# Changing a minibinder against a carboxymuconolactone decarboxylase family protein

The target is a carboxymuconolactone decarboxylase family protein from Micrococcales.

Target sequence: MARIDMRKTHRLGMAAVLGLEGYSRTHLPKRLYELVKLRASHLNQCHYCINMHTTALSKDGETPERMAAVATGTLPHPLFDDRENAALILTDHLTRIDPATGISDDVWAQTARHFDETQLGNLVLGIATINVFNRVSIATRLEA

Starting binder sequence: HLSPMQRFVAATALFVGLAESGRLTPEQYAALRRTHEEIIAATEDPSNKDLVRQVRDLFFGDQ

Structure prediction before any mutation:
């Protein structure tokens, strides 16, 4: 049972978060964004979110092997192309931010080899968006 | 000309702003409700359609 039913008690705020999700869906390739969401959800151990994004990726034909690699794999991973690995590596760094360095110039440059400035901004915003959902779900103990 | 999902983002942002400012008139409420229903009908992707429905239900109660 959730600590707070945020969708009933904070409807406008949750709607704003859902709007941000909609923005990210229109500005990122669907499969790539679902991989990012699944990776962040595993890093945060958001079980509700893991279940939801695993289901979505399965329905879109994602393989169990690639989903397992997202869950526990060391990056870069041979099951992912260079763009996918770059996005997932940025997801790691932006989900578990090192307070001493933030996002280092090296991590940024690595990502920028595969995404132009507009795409990078969309990716940052998408990673931030899933982290919002993860944290709300974790804080309120939302169940799958 | 905006895609259904771009329309969704704009309509949702407008609703939140009007509601938070206390300036949401009955006419605006009805228009925004209708806009979200039109977006649902125009959206082909099931996952995107579900996202718009979630916001519709948050703003307007069940539909």
């Amino acid at each position: 049972m959730a600590r707070i039913d945020m969708r009933k008690t904070h409807r406008l705020g949750m709607a704003a978060v859902l709007g941000l999700e909609g923005y990210s869906r229109t500005h990122l390739p669907k499969r790539l964004y679902e991989l990012v969401k699944l990776r962040a959800s595993h890093l945060n151990q958001c079980h509700y979110c893991i279940n939801m994004h695993t289901t979505a990726l399965s329905k879109d034909g994602e393989t169990p092997e690639r989903m397992a690699a997202v869950a526990t794999g060391t990056l870069p991973h041979p099951l992912f192309d260079d763009r996918e690995n770059a996005a997932l590596i940025l997801t790691d760094h932006l989900t578990r931010i090192d307070p001493a360095t933030g996002i280092s110039d090296d991590v940024w440059a690595q990502t920028a080899r595969h995404f132009d400035e507009t795409q990078l901004g969309n990716l940052v915003l998408g990673i931030a968006t899933i982290n919002v959902f993860n944290r709300v779900s974790i804080a309120t103990r939302l169940e799958a | 000309h905006l895609s259904p999902m771009q329309r969704f983002v704009a309509a949702t942002a407008l609703f939140v702003g009007l509601a938070e400012s206390g300036r949401l008139t009955p006419e605006q409420y009805a228009a925004l409700r209708r806009t979200h229903e039109e977006i649902i009908a125009a959206t082909e992707d099931p996952s995107n359609k579900d996202l718009v429905r979630q916001v519709r239900d948050l703003f307007f109660g069940d539909q």

Every structure and binding outcome here is a computed prediction, not a measurement.

## Phenylalanine 8 to tyrosine and leucine 51 to alanine

Binder Phe8, in helix 1, rests on target Leu18, Gly19 and Gly22. Binder Leu51, in helix 3, lies against target Leu18, Glu21 and Arg25. Are tyrosine at 8 and alanine at 51 together good or bad for predicted binding?

Result: Very bad. The mutant has no reliable placement on the target. Tyrosine adds a polar hydroxyl and alanine removes nonpolar bulk, so either could disturb the packing around target Leu18.

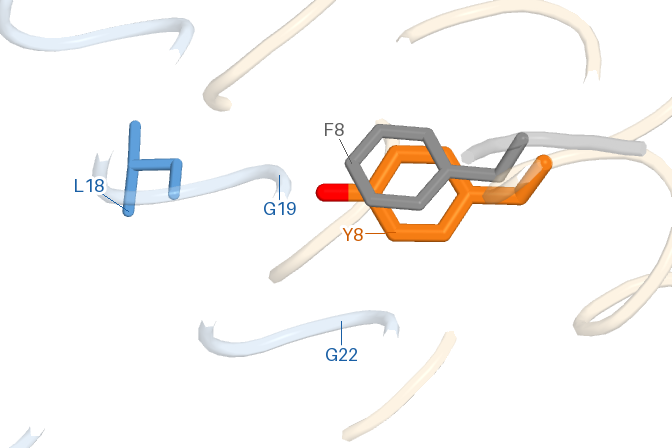
Phenylalanine 8 to tyrosine, with the old side chain gray, the new one orange, and target Leu18, Gly19 and Gly22 blue. Only one of the repeated predictions is pictured each time, with dashes for its possible hydrogen bonds; some don't hold up in repeat predictions, and the text doesn't count them.

## Phenylalanine 15 to isoleucine and serine 47 to asparagine

Binder Phe15, in helix 1, touches target Leu12. Binder Ser47, in helix 3, hydrogen-bonds with target Arg25 through both backbone and side chain. Do isoleucine at 15 and asparagine at 47 make the modelled association less stable?

Result: Yes, it is predicted to be less stable. Ile15 makes no lasting contact, and Asn47 keeps only the backbone bond. Binder Gln54 gains contact with target Leu18, while binder Leu58 loses target Arg11. Both changed positions give up an interaction, so either may be responsible.

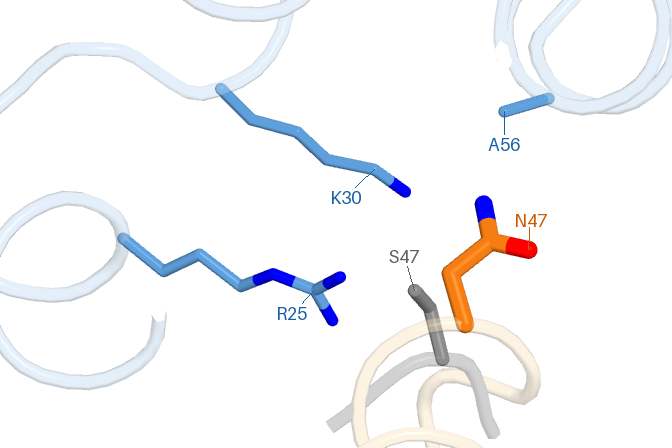
Serine 47 to asparagine, with target Arg25, Lys30 and Ala56.

## Phenylalanine 15 to tryptophan

Binder Phe15, which leans on target Leu12, becomes a larger aromatic residue. Would this likely compromise the binder's hold?

Result: Unlikely; the predicted hold stays about the same. Trp15 has no consistent target contact, which suggests that the contact made by Phe15 contributes little. The change is not kept.

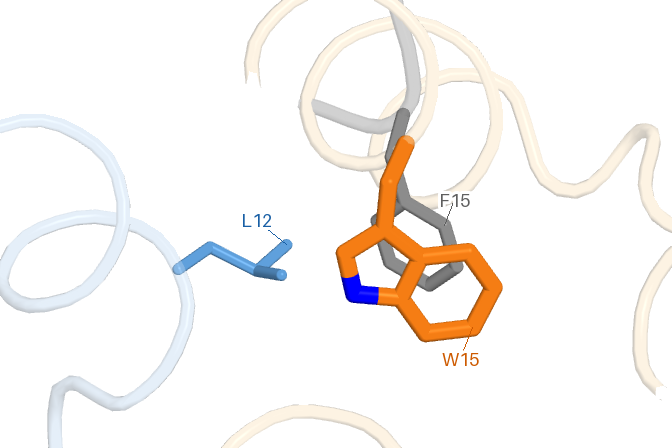
Phenylalanine 15 to tryptophan, with target Leu12.

## Phenylalanine 8 to methionine

The ring of binder Phe8 covers target Leu18, Gly19 and Gly22. What do you predict for target engagement with a flexible methionine there?

Result: Probably no change in predicted engagement. Met8 only grazes target Leu18 and Gly22, but binder Thr12 now meets target Ala15, and binder Leu58 meets target Leu18. These gains may offset the lost ring, and another nonpolar side chain seems acceptable here. Phe8 stays.

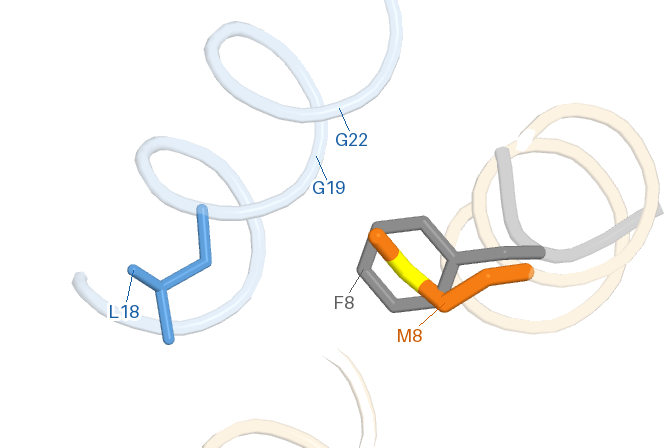
Phenylalanine 8 to methionine, with target Leu18, Gly19 and Gly22.

## Phenylalanine 8 to tryptophan and alanine 19 to arginine

In helix 1, binder Phe8 lies over target Leu18, Gly19 and Gly22, and binder Ala19 touches target Leu12. Is enlarging them to tryptophan and arginine good or bad for predicted binding?

Result: Bad. No dependable bound arrangement emerges. Tryptophan may be too bulky against the target's glycines, or charged arginine may suit a leucine neighbour poorly. This mutant cannot separate the two.

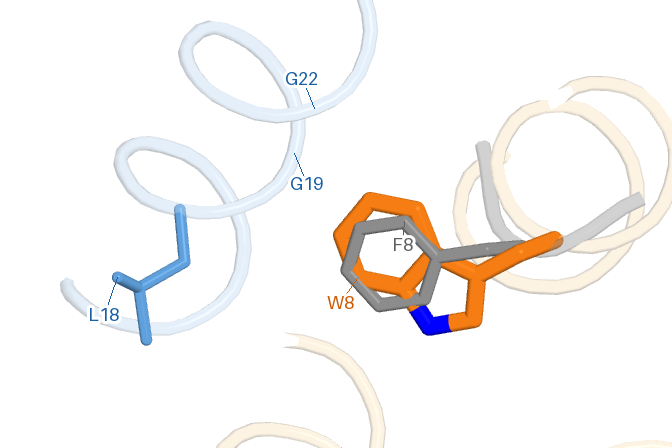
Phenylalanine 8 to tryptophan, with target Leu18, Gly19 and Gly22.

## Leucine 51 to aspartate

Binder Leu51 sits among target Leu18, Glu21 and Arg25. Does aspartate here make the modelled association less stable?

Result: Yes, predicted stability falls sharply, and the binder's position becomes uncertain. Although target Arg25 offers an opposite charge, aspartate probably sacrifices nonpolar packing and brings a like charge close to target Glu21.

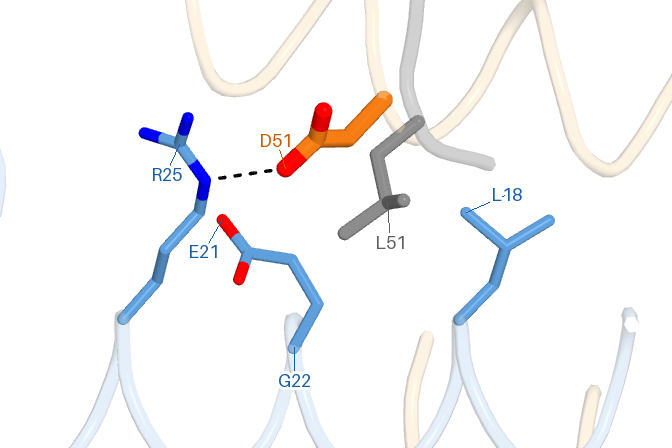
Leucine 51 to aspartate, with target Leu18, Glu21, Gly22 and Arg25.

## Alanine 19 to methionine and aspartate 45 to tyrosine

Binder Ala19 touches target Leu12, while binder Asp45, in a loop, forms a salt bridge with target Lys30. Would methionine at 19 and tyrosine at 45 likely compromise the hold?

Result: Yes, the predicted hold weakens, and the mutant cannot be placed with confidence. Neutral tyrosine cannot preserve the salt bridge, which is a plausible cause, although crowding by methionine could also contribute.

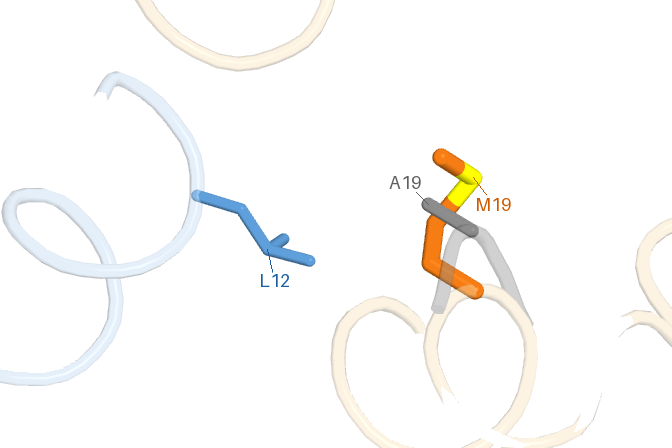
Alanine 19 to methionine, with target Leu12.

## Methionine 5 to asparagine

Binder Met5, early in helix 1, lies against target Gly22 and Thr26. What consequence do you predict for engagement when it becomes asparagine?

Result: Engagement is expected to weaken. Asn5 merely brushes target Thr26 and no longer reaches Gly22. The shorter, polar side chain probably cannot cover the surface that methionine does.

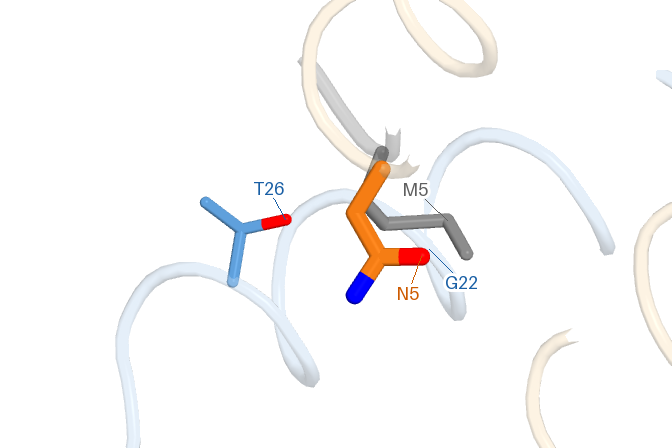
Methionine 5 to asparagine, with target Gly22 and Thr26.

## Glutamine 28 to lysine

Binder Gln28, in helix 2, has no persistent contact with the target. Is a positively charged lysine here good or bad for predicted binding?

Result: Good. Lys28 has no persistent contact either, so the interface does not explain the gain. An effect on the binder's own helix or overall charge is possible. This mutant becomes the best design so far, and Lys28 is carried forward.

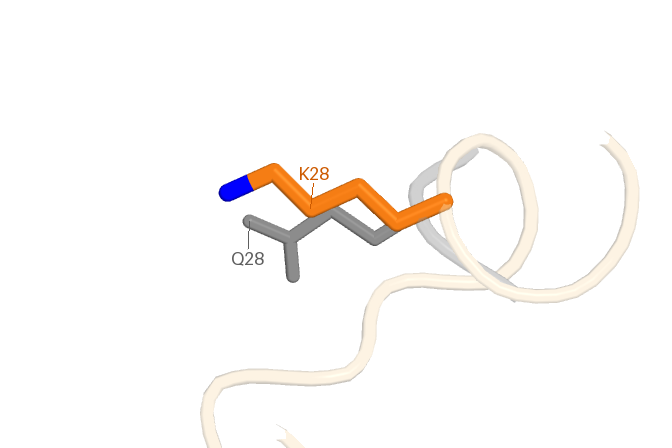
Glutamine 28 to lysine, with no target residue close enough to draw.

## Glutamate 20 to tryptophan

Binder Glu20, in helix 1, rests against target Leu12. Does a large, hydrophobic tryptophan make the modelled association less stable?

Result: Yes, it is predicted to be less stable than with the best design so far. Trp20 only skims target Leu12, and binder Phe8 loses target Leu18. Binder Asp57 and Gly61 gain backbone hydrogen bonds with target Arg11, but these apparently do not make up for the poorer packing.

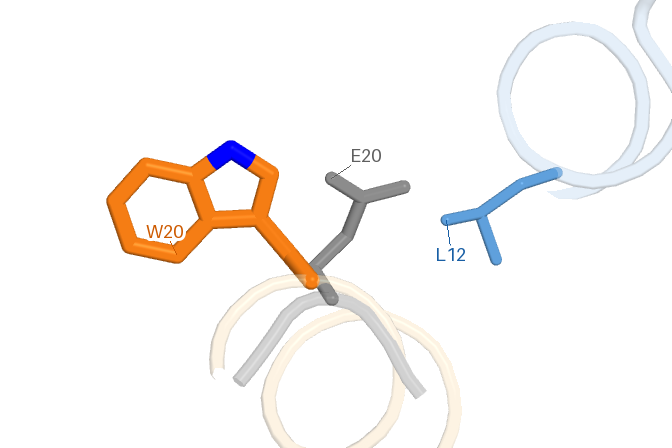
Glutamate 20 to tryptophan, with target Leu12.

## Leucine 51 to glycine

Glycine at binder position 51 removes the side chain that meets target Leu18, Glu21 and Arg25. Would this likely compromise the hold?

Result: Yes, the predicted hold suffers severely, and no trustworthy bound structure remains. As with aspartate, lost packing is the likely cause, and flexible glycine may also loosen helix 3.

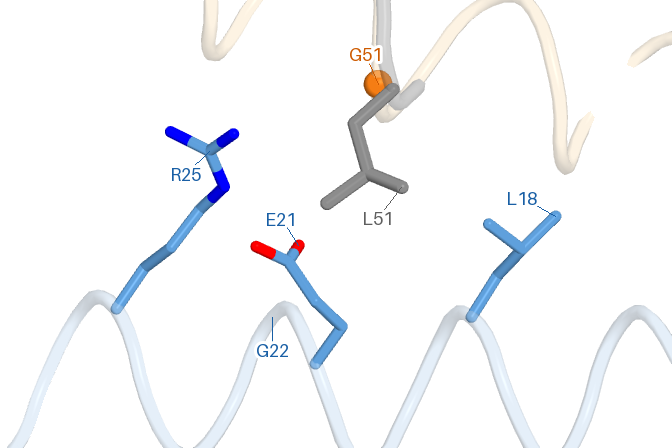
Leucine 51 to glycine, with target Leu18, Glu21, Gly22 and Arg25.

## Leucine 51 to aspartate, with Lys28 present

Aspartate again replaces binder Leu51 beside target Leu18, Glu21 and Arg25, now in the design carrying Lys28. What do you predict for engagement?

Result: Much weaker predicted engagement, again without a clear placement. Whatever binder Lys28 contributes, it does not appear to compensate for putting a charge where leucine packs.

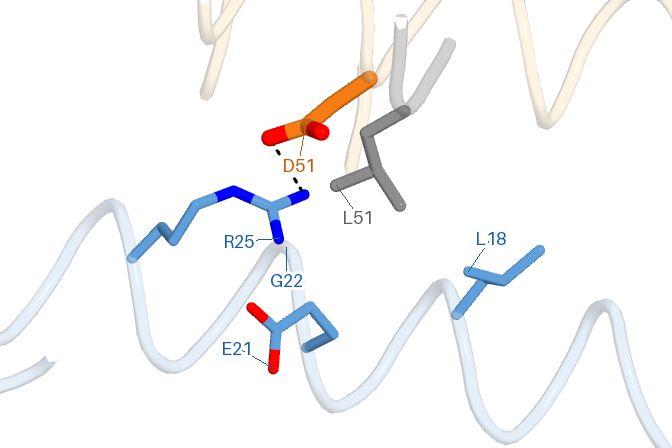
Leucine 51 to aspartate, beside target Leu18, Glu21, Gly22 and Arg25.

## Aspartate 45 to alanine

The binder's loop residue Asp45 pairs with the positive charge of target Lys30. Is a small, neutral alanine good or bad for predicted binding?

Result: Very bad. The prediction no longer settles on a convincing complex. Because this change comes alone, it shows that Asp45 matters, probably through its salt bridge, though it may also help shape the loop.

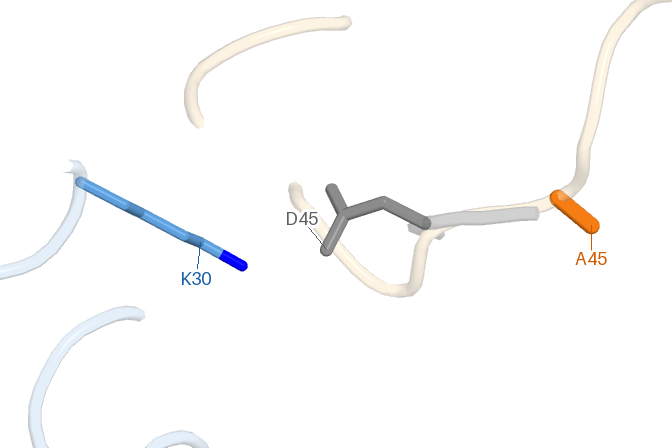
Aspartate 45 to alanine, overlaid on the earlier design's pose, with target Lys30.

## Aspartate 45 to arginine

Arginine reverses the charge of binder Asp45, the partner of target Lys30. Does this make the modelled association less stable?

Result: Yes, it is predicted to be far less stable, with no reliable bound position. Repulsion from target Lys30 is possible, but alanine also fares very poorly, so losing aspartate may be enough. The contacts do not explain why the earlier mutant containing Tyr45 suffers less.

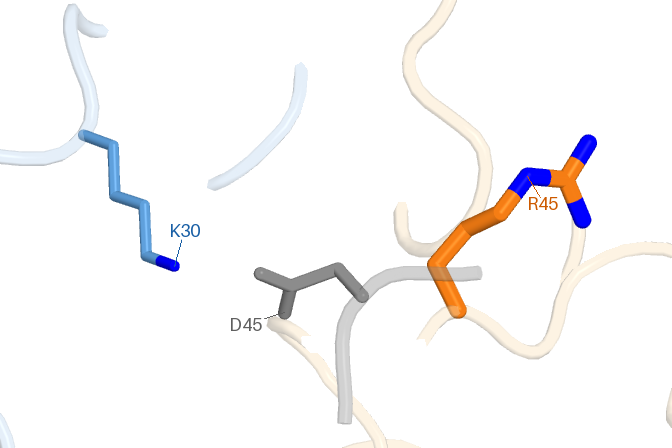
Aspartate 45 to arginine, overlaid on the earlier design's pose, with target Lys30.

## Phenylalanine 8 to lysine

Binder Phe8 faces the uncharged patch of target Leu18, Gly19 and Gly22. Would lysine here likely compromise the hold?

Result: Yes, the expected hold is far weaker, and where the binder sits is unclear. Methionine is also long and flexible yet is tolerated, so the cost probably comes from burying a charge more than from losing the ring.

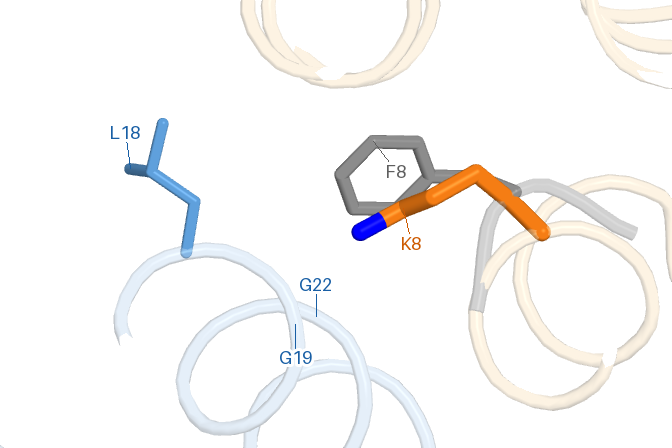
Phenylalanine 8 to lysine, with target Leu18, Gly19 and Gly22.

## Valine 9 to isoleucine and glutamate 20 to glycine

In helix 1, binder Val9 contacts target Gly22 and Tyr23, and binder Glu20 contacts target Leu12. What do you predict for engagement with isoleucine at 9 and glycine at 20?

Result: Weaker engagement is predicted. Ile9 keeps valine's contacts and adds target Thr26, while Gly20 hardly reaches target Leu12. Binder Asp57 gains a backbone hydrogen bond with target Arg11, and binder Phe8 loses target Leu18. The resemblance to the Trp20 mutant hints that losing Glu20 is costly, but isoleucine may share the blame.

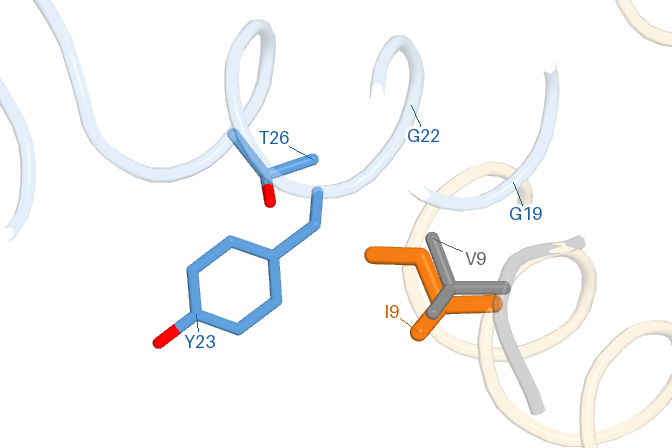
Valine 9 to isoleucine, with target Gly19, Gly22, Tyr23 and Thr26.

## Histidine 36 to phenylalanine

Binder His36, in helix 2, makes no lasting contact with the target. Is the nonpolar ring of phenylalanine good or bad for predicted binding?

Result: Good. Phe36 also lacks a lasting target contact, so the interface offers no explanation. It might improve packing within the binder. Phe36 joins Lys28 in the best design so far.

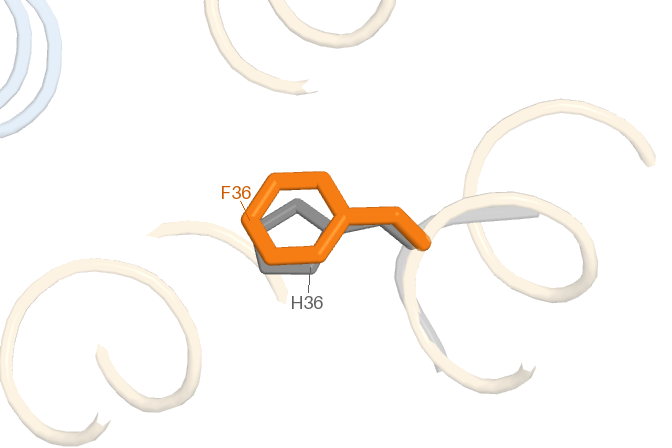
Histidine 36 to phenylalanine, with no target residue close enough to draw.

## Serine 47 to tryptophan and phenylalanine 59 to leucine

In helix 3, binder Ser47 hydrogen-bonds with target Arg25, and binder Phe59 rests on target Leu12 and Ala15. Do tryptophan at 47 and leucine at 59 make the modelled association less stable?

Result: No, it is predicted to become far more stable. Trp47 retains only the backbone bond to target Arg25, but spreads across target Arg25, Lys30, Tyr33 and Glu34 and hydrogen-bonds with Glu34. Leu59 keeps target Ala15, leaves Leu12 and gains a backbone hydrogen bond with Arg11. Binder Phe8 loses target Leu18 and Gly19.

Tryptophan plausibly suits this patch because its broad ring can cover the carbon stems of charged side chains while its NH donates a hydrogen bond. Neither change is tested alone, however, so the gain belongs to the pair. Both are kept.

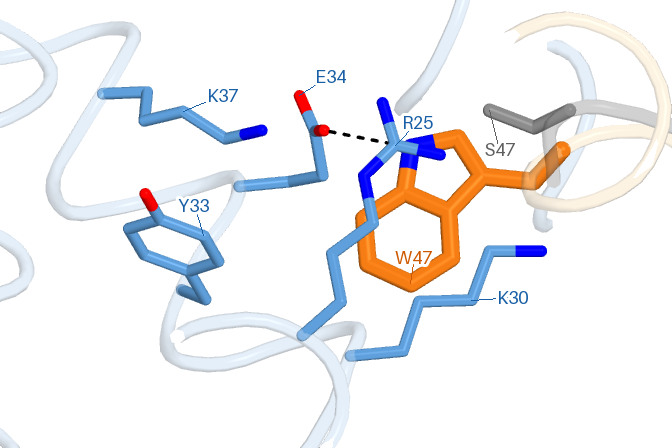
Serine 47 to tryptophan, with target Arg25, Lys30, Tyr33, Glu34 and Lys37.

## What the predictions favor

The best design overall combines glutamine 28 to lysine, histidine 36 to phenylalanine, serine 47 to tryptophan and phenylalanine 59 to leucine. It is predicted to bind far better than the starting design, with a confidently modelled interface.

Final binder sequence: HLSPMQRFVAATALFVGLAESGRLTPEKYAALRRTFEEIIAATEDPWNKDLVRQVRDLLFGDQ

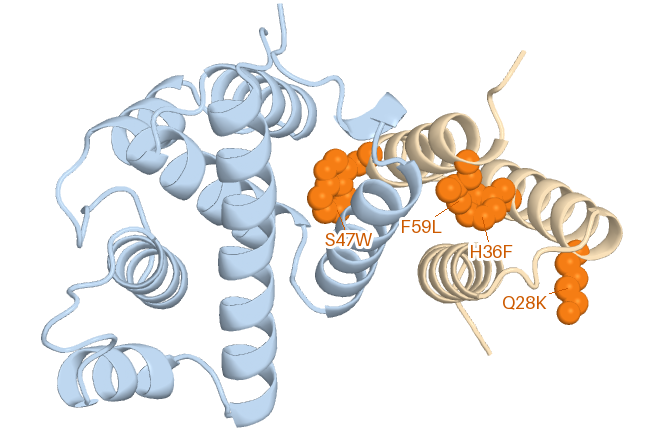
The whole final complex, with the target pale blue, the binder pale orange and the side chains that differ from the start as orange spheres.

The predictions favor a binder that lays nonpolar side chains from helices 1 and 3 along the target's helical surface from Leu12 to Thr26. The clearest preferences are leucine at binder position 51, against target Leu18, Glu21 and Arg25, and aspartate at 45, opposite target Lys30. On the binder's first helix, position 8 accepts phenylalanine or methionine, position 5 prefers methionine to asparagine, position 15 tolerates tryptophan, and Glu20 seems best retained.

Binder Trp47 and Leu59 are favored as a pair, with tryptophan extending the interface to target Tyr33 and Glu34. Binder Lys28 and Phe36 help without steady target contact. Above all, the predictions argue against glycine or aspartate at 51, lysine at 8, and giving up the negative charge at 45.